# Tuning a minibinder against a phosphoglycerate mutase

The starting design is an 86-residue minibinder that rests its third helix, a loop and a short stretch of strand against phosphoglycerate mutase from Katanobacteria.

The target sequence, possibly a single domain of the enzyme: MTRLFLIRHGDAYDEEGLQVDDSPLNNFGKIQALQLAKRLKHNRFDMMYCSRIRRSMETCEIVNEHHKMKVNYTARLNEVGTDTWPQPGIKSVQSDLKDYSEATKKIYKTFREIAESNLNNEVIVFTHGNWIRVLLTKILANGDPKTFIHFVVHHTSLNIIDVDDFGFEHIITFSDAAHTQLYETRI

The starting binder: SDKNRLIIKVAEPDPGDRAKAGDDDDLVNVRVYDMDGVETFNPFRLTAKLVADLGINLGVGESQVYPLDEAIDLLTPIALAERARQ

Computed backbone of the complex, before any changes:
Amino acid sequence: MTRLFLIRHGDAYDEEGLQVDDSPLNNFGKIQALQLAKRLKHNRFDMMYCSRIRRSMETCEIVNEHHKMKVNYTARLNEVGTDTWPQPGIKSVQSDLKDYSEATKKIYKTFREIAESNLNNEVIVFTHGNWIRVLLTKILANGDPKTFIHFVVHHTSLNIIDVDDFGFEHIITFSDAAHTQLYETRI
Amino acid sequence: SDKNRLIIKVAEPDPGDRAKAGDDDDLVNVRVYDMDGVETFNPFRLTAKLVADLGINLGVGESQVYPLDEAIDLLTPIALAERARQ
Repeated sequence: MTRLFLIRHGDAYDEEGLQVDDSPLNNFGKIQALQLAKRLKHNRFDMMYCSRIRRSMETCEIVNEHHKMKVNYTARLNEVGTDTWPQPGIKSVQSDLKDYSEATKKIYKTFREIAESNLNNEVIVFTHGNWIRVLLTKILANGDPKTFIHFVVHHTSLNIIDVDDFGFEHIITFSDAAHTQLYETRI
Repeated sequence: SDKNRLIIKVAEPDPGDRAKAGDDDDLVNVRVYDMDGVETFNPFRLTAKLVADLGINLGVGESQVYPLDEAIDLLTPIALAERARQ
């Protein structure tokens, strides 16, 4: 059995609502990451994986201050999707979900490879909101993109999935951001 | 370096922010540094009244060292108050 902690990075939107690959965490994002670090400081992880996107790396570095682990950086954990992918709480323009099927295959392959490389381990994985939403759509709805809009993955939330000895995924925790006092989390 | 403490300082607001009229309290910045003197957050833009109401007993130009857990607890309502002021 493998236990995976999938982490969305802290808030990285600027004052104009812009977020790009080199955006740092904003003040809320740094606080969220520090609150997560406090929550997880007594957890023991066997492996640590991180996206190569700055906002995820900064979240990882803040959490890793209490763990001092080697970080396995990979672009396979980088964010997916375009401005046309629907987001909760935002009026979305109707569009195709171009590359959604390909993203689903790559994400699920990465998830399974991490899980299978970590039998009997607990691992932490710093990634992104759409990455986690695509994974959950694959597990719960066989990759049907109509399910994607229904997931809200809060900044710095814990998303815990067990892969059992028979290879079945079990969703233990979804979008748990209790450490941030949720009432100020923007989606 | 020492990652277990932060310095919190109350400072003058940015020059452009003083142009806002109609507020009863003067604007201040709350600035945060690590023990190496590196600024670790963007300045928080608040009123002096709100800073005092949140339990920070520092005048402009004054600073204090806080243990990290206490600093996180202080910074959380500061960040929320800054957003609500928008």

The binder mostly meets a helical patch running from target N27 to K38. Its loop places F41 among the side chains there, while its third helix lines up I72, L75, T76, A79 and L80 along the surface. All structures and binding effects here are computed predictions, not experimental findings. Each trial makes one or two swaps in the baseline, the best binder so far.

1. What do F44S and L80F together do to predicted affinity? Binder F44 lies against target N27, and L80 against target F28, Y183 and E184. They lower it sharply, and the binder no longer settles into a reliable pose. Serine may strip away useful surface, or phenylalanine may fit badly at 80, but the pair cannot tell us which.

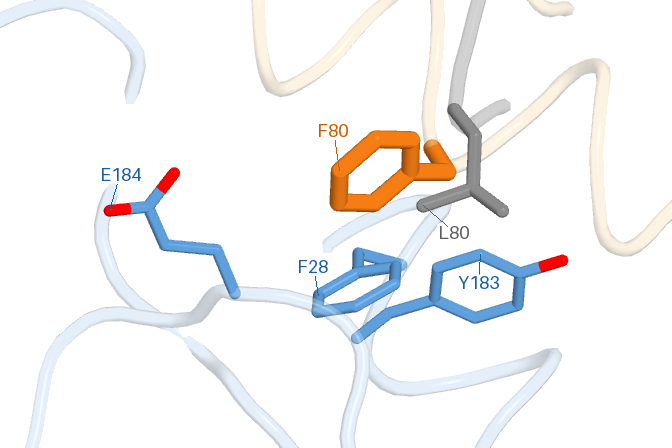
L80F beside target F28, Y183 and E184, with the old side chain in gray, the new one in orange and target residues in blue. The close-ups each come from a single predicted structure, whose polar contacts are dashed; only those that persist from model to model count as bonds in the text.

2. Would A79F, replacing a small helix residue that touches target F28, improve on the baseline? No, it is a large predicted setback. The ring reaches target N27, F28, I31 and L182, but more contact need not mean a better fit. It probably takes up room the helix needs to sit close.

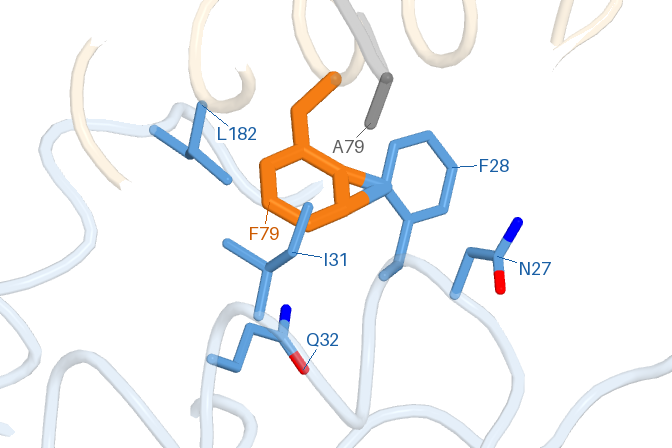
A79F near target N27, F28, I31, Q32 and L182, with the old binder overlaid on the new pose.

3. Does R45H, at a strand position that forms a salt bridge with target E15, help or hurt? Neither, in the prediction. Histidine makes no lasting contact with the target, which suggests the bridge adds little, as is common for charge pairs exposed to water.

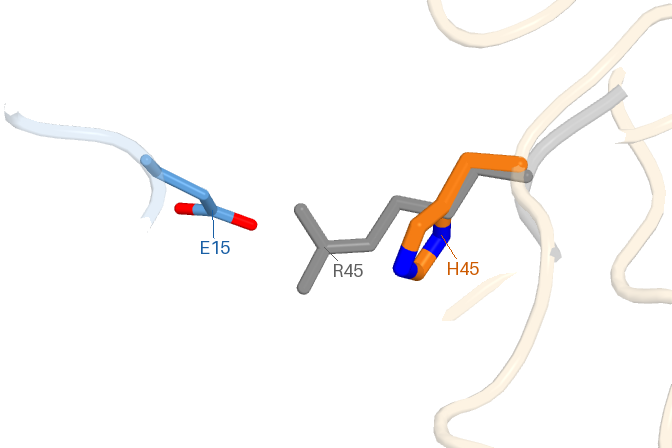
R45H and target E15.

4. Do I72V and R83F do anything to binding? Binder I72 touches target L34, while R83 pairs with target D11 and lies against F28 and the like-charged R186. Not really: the modelled effect is neutral. V72 touches target I31 and L34, F83 stays against F28 and R186, and binder E82 gains a hydrogen bond to target N27. Losing both a salt bridge and a repulsion may roughly balance out.

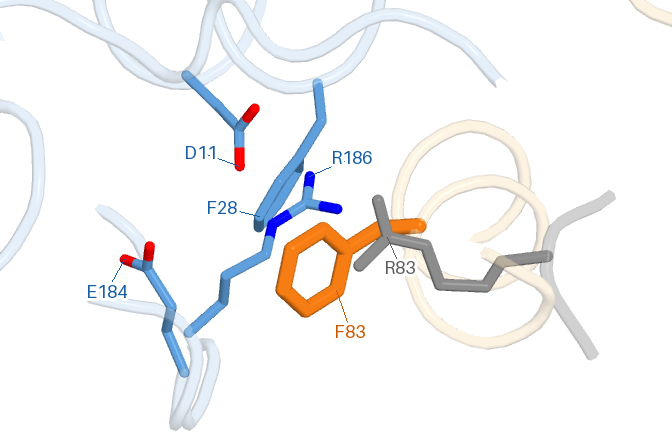
R83F near target D11, F28, E184 and R186, with the old binder overlaid on the new pose.

5. Does the binder gain or lose affinity with N29A and L80W? Its N29 sits on a strand out of contact, and L80 touches target F28, Y183 and E184. It is predicted to gain, and both swaps enter the baseline. A29 is also out of contact, W80 lies against target F28 and Y183, and binder L75 leaves target I31. Tryptophan's broad ring plausibly suits those aromatic neighbors, though N29A could contribute through the fold.

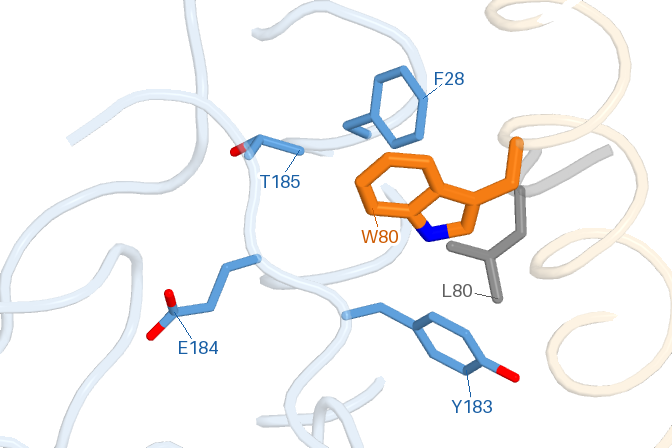
L80W among target F28, Y183, E184 and T185.

6. Is a binder with R45K and D69F stronger, weaker or unchanged? Its R45 pairs with target E15, and D69 rests against target K38. The prediction is essentially unchanged. K45 only grazes E15, again suggesting a dispensable bridge. F69 touches target K38 and H66, while binder D73 forms a salt bridge with K38, perhaps making up for the acid removed.

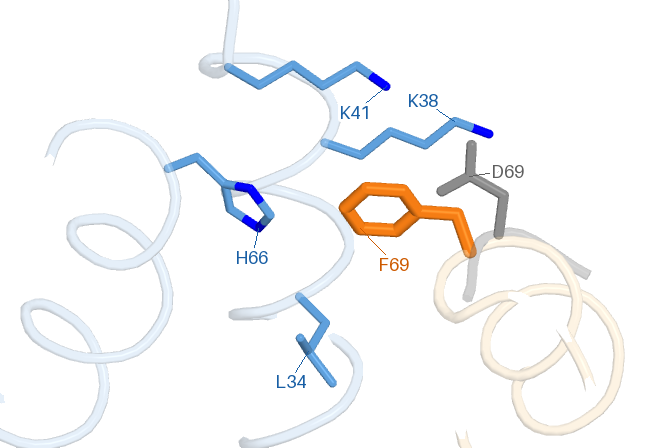
D69F with target L34, K38, K41 and H66.

7. What does V65T, on a binder strand that makes no regular target contact, do to affinity? It leaves predicted affinity about where it was. The similarly shaped threonine also stays clear of the target. A salt bridge appears between binder D69 and target K41, with no evident benefit.

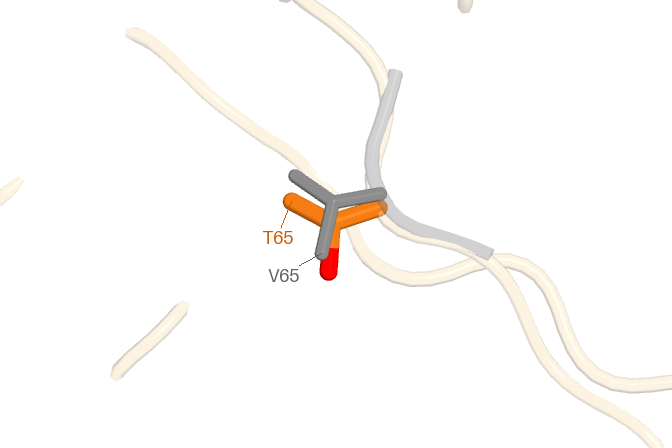
V65T, with no target residue near enough to draw.

8. Would T40L with W80L be an improvement? Binder T40 shares a backbone hydrogen bond with target K30, and W80 covers target F28 and Y183. No, the model sees a setback. L40 keeps the bond, but L80 only brushes target F28 and L182. New contacts from binder L75, E82 and Q86 do not compensate. This fits tryptophan being useful at 80, although T40L may share the blame.

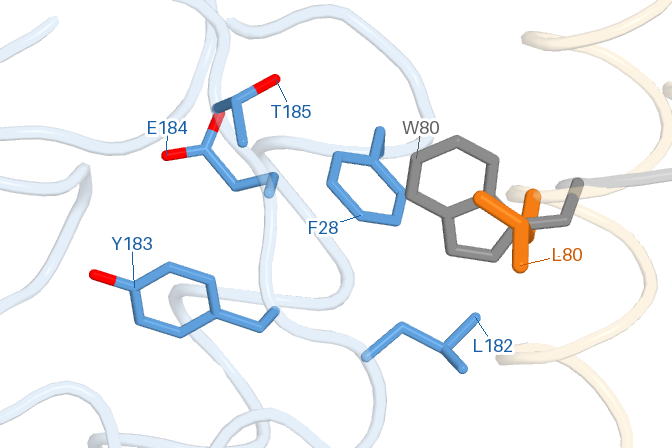
W80L beside target F28, L182, Y183, E184 and T185.

9. Does N42T, at a loop residue with a backbone hydrogen bond to target N27, help or hurt? The calculation says neither. T42 keeps the bond, and binder D69 picks up a salt bridge with target K41. A bond made through the backbone can presumably survive a modest change of side chain.

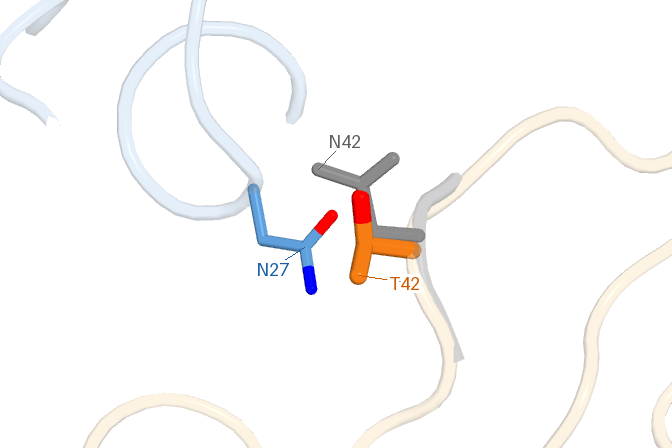
N42T next to target N27.

10. Does F41Y, which adds a hydroxyl to the ring nestled among target N27, K30, I31 and L34, affect binding? Yes, it weakens predicted binding greatly. Y41 still touches N27 and K30 but loses the hydrophobic I31 and L34. The likely explanation is that this snug, greasy spot has neither room nor a partner for a hydroxyl.

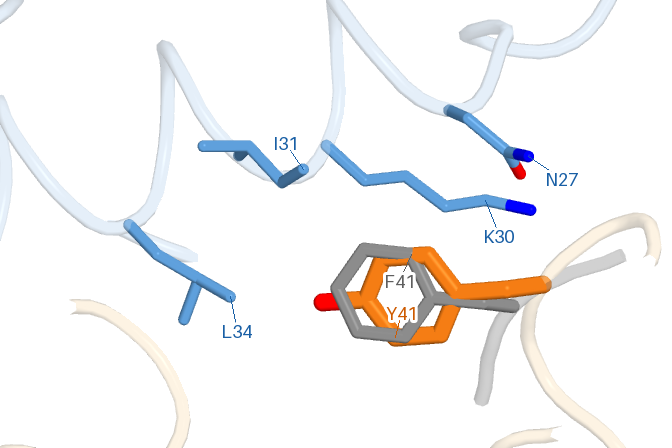
F41Y with target N27, K30, I31 and L34.

11. Does the binder gain or lose affinity with A79Q, at the alanine facing target F28? It is predicted to lose a great deal. Q79 touches target F28 and I31, and even new salt bridges from binder D69 and D73 fail to rescue it. With both an aromatic and a polar replacement faring so poorly, size looks like the shared problem.

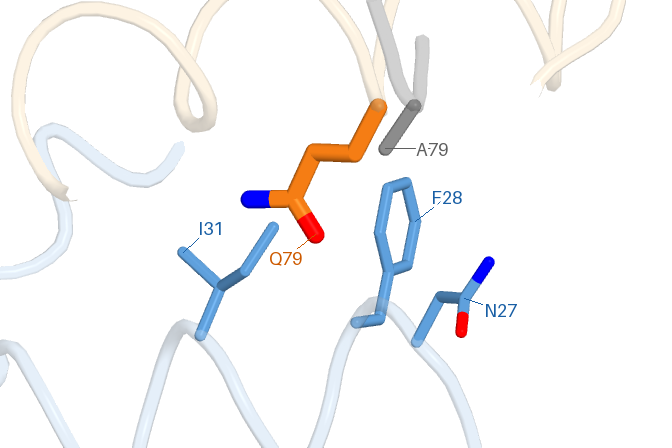
A79Q near target N27, F28 and I31.

12. Stronger, weaker or no change: where do D69G and R83Q land? In this baseline, binder D69 touches target K38 and R83 touches target F28. The pair is predicted to be weaker. G69 loses contact, while Q83 stays against F28. Flexible glycine may loosen the helix as well as uncovering K38, but glutamine's share is unknown.

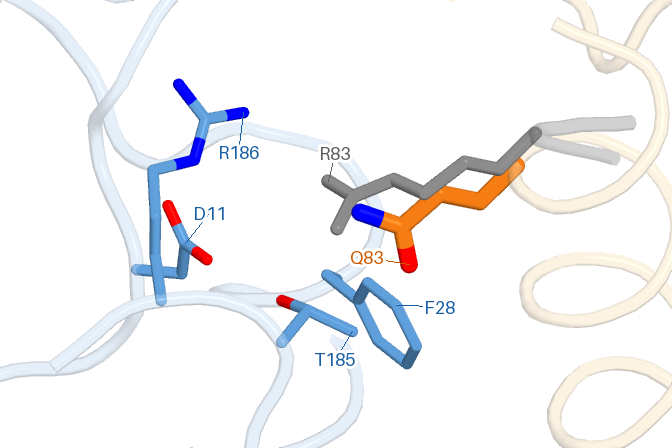
R83Q with target D11, F28, T185 and R186.

13. What does P77E, at a third-helix position that does not hold onto the target, do to affinity? It raises predicted affinity and joins the baseline. E77 makes no lasting contact either, but binder L75 returns to target I31. That contact also appeared in weaker variants, so it is not explanation enough. Proline cannot donate a backbone hydrogen bond, and replacing it may steady the helix.

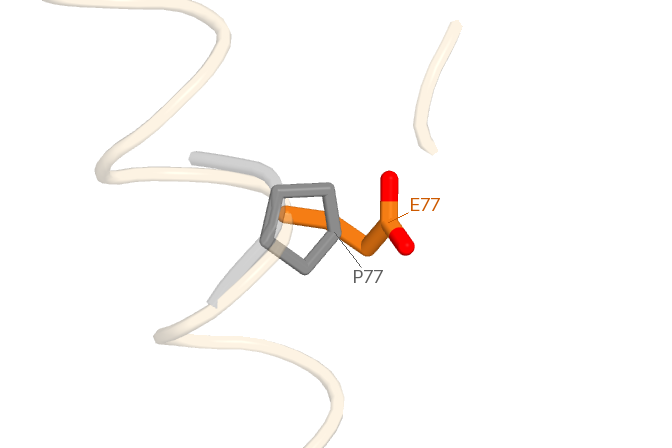
P77E, with no target residue within drawing range.

14. Would K3I and R83G improve the baseline? Binder K3 lies against target E65, and R83 against target F28. No, they are a predicted step back. I3 touches target E65 and H66, while G83 loses contact. Glycine may cost both coverage of F28 and helix stability, though removing a positive charge near E65 could also matter.

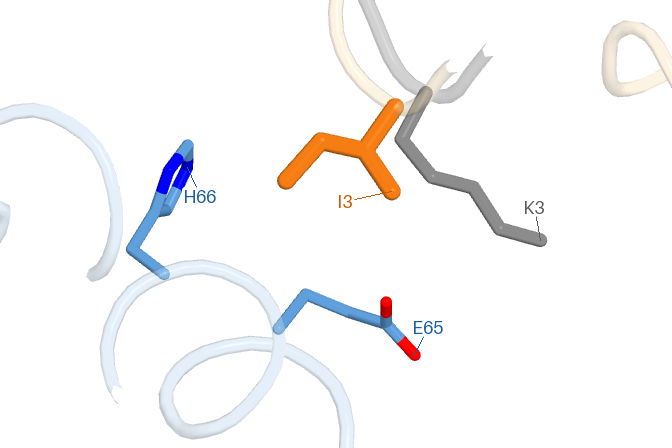
K3I beside target E65 and H66.

15. Does D69K, at the aspartate now forming a salt bridge with target K38, help or hurt? It hurts predicted binding. K69 hardly reaches K38, probably because attraction has become repulsion. Since uncharged phenylalanine was tolerated here alongside R45K, avoiding positive charge may matter more than keeping the acid.

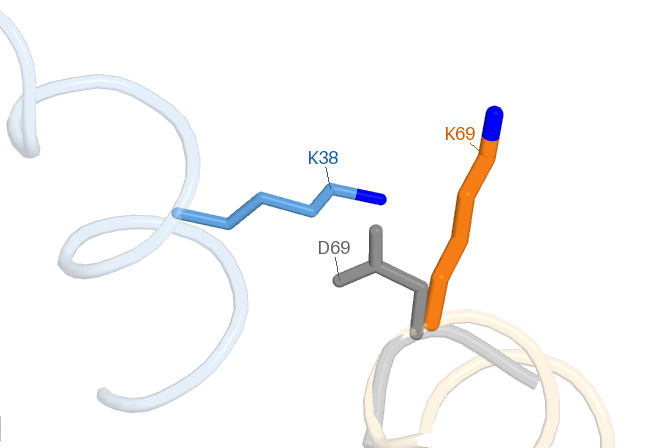
D69K and target K38.

The best design comes from trial 13 and carries N29A, P77E and L80W. It is predicted to bind better than the start, with a confidently modelled interface.

Its sequence: SDKNRLIIKVAEPDPGDRAKAGDDDDLVAVRVYDMDGVETFNPFRLTAKLVADLGINLGVGESQVYPLDEAIDLLTEIAWAERARQ

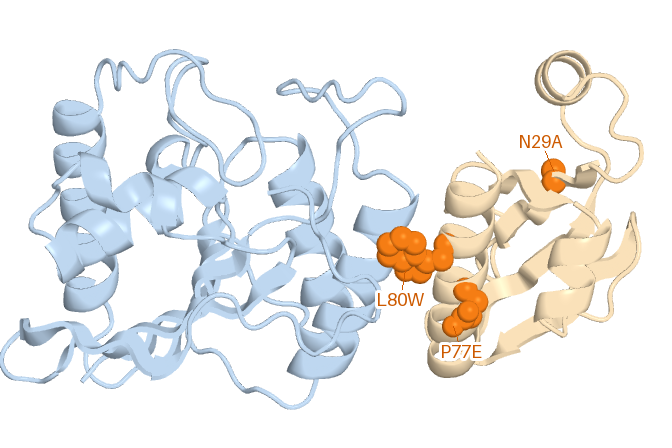
The final complex, with the target in pale blue, the binder in pale orange and the side chains changed from the start as orange spheres.

The predictions favor a close hydrophobic fit around target F28, I31 and L34. That means phenylalanine at binder 41, a small alanine at 79 and probably tryptophan at 80, where it ends up against target F28 and L182. Binder I72 and L75 extend this surface and T76 hydrogen-bonds to target Q35, while F44 and the backbone bonds at 40 and 42 hold the stretch beside target N27 and K30.

At the edges, they favor aspartate at binder 69 facing target K38 and a substantial side chain at 83 covering target F28, with more freedom at 42, 45 and 65. Glutamate does better than proline at 77. They argue against a hydroxyl at 41, bulk at 79, a positive charge at 69 and, less certainly, glycine in the third helix.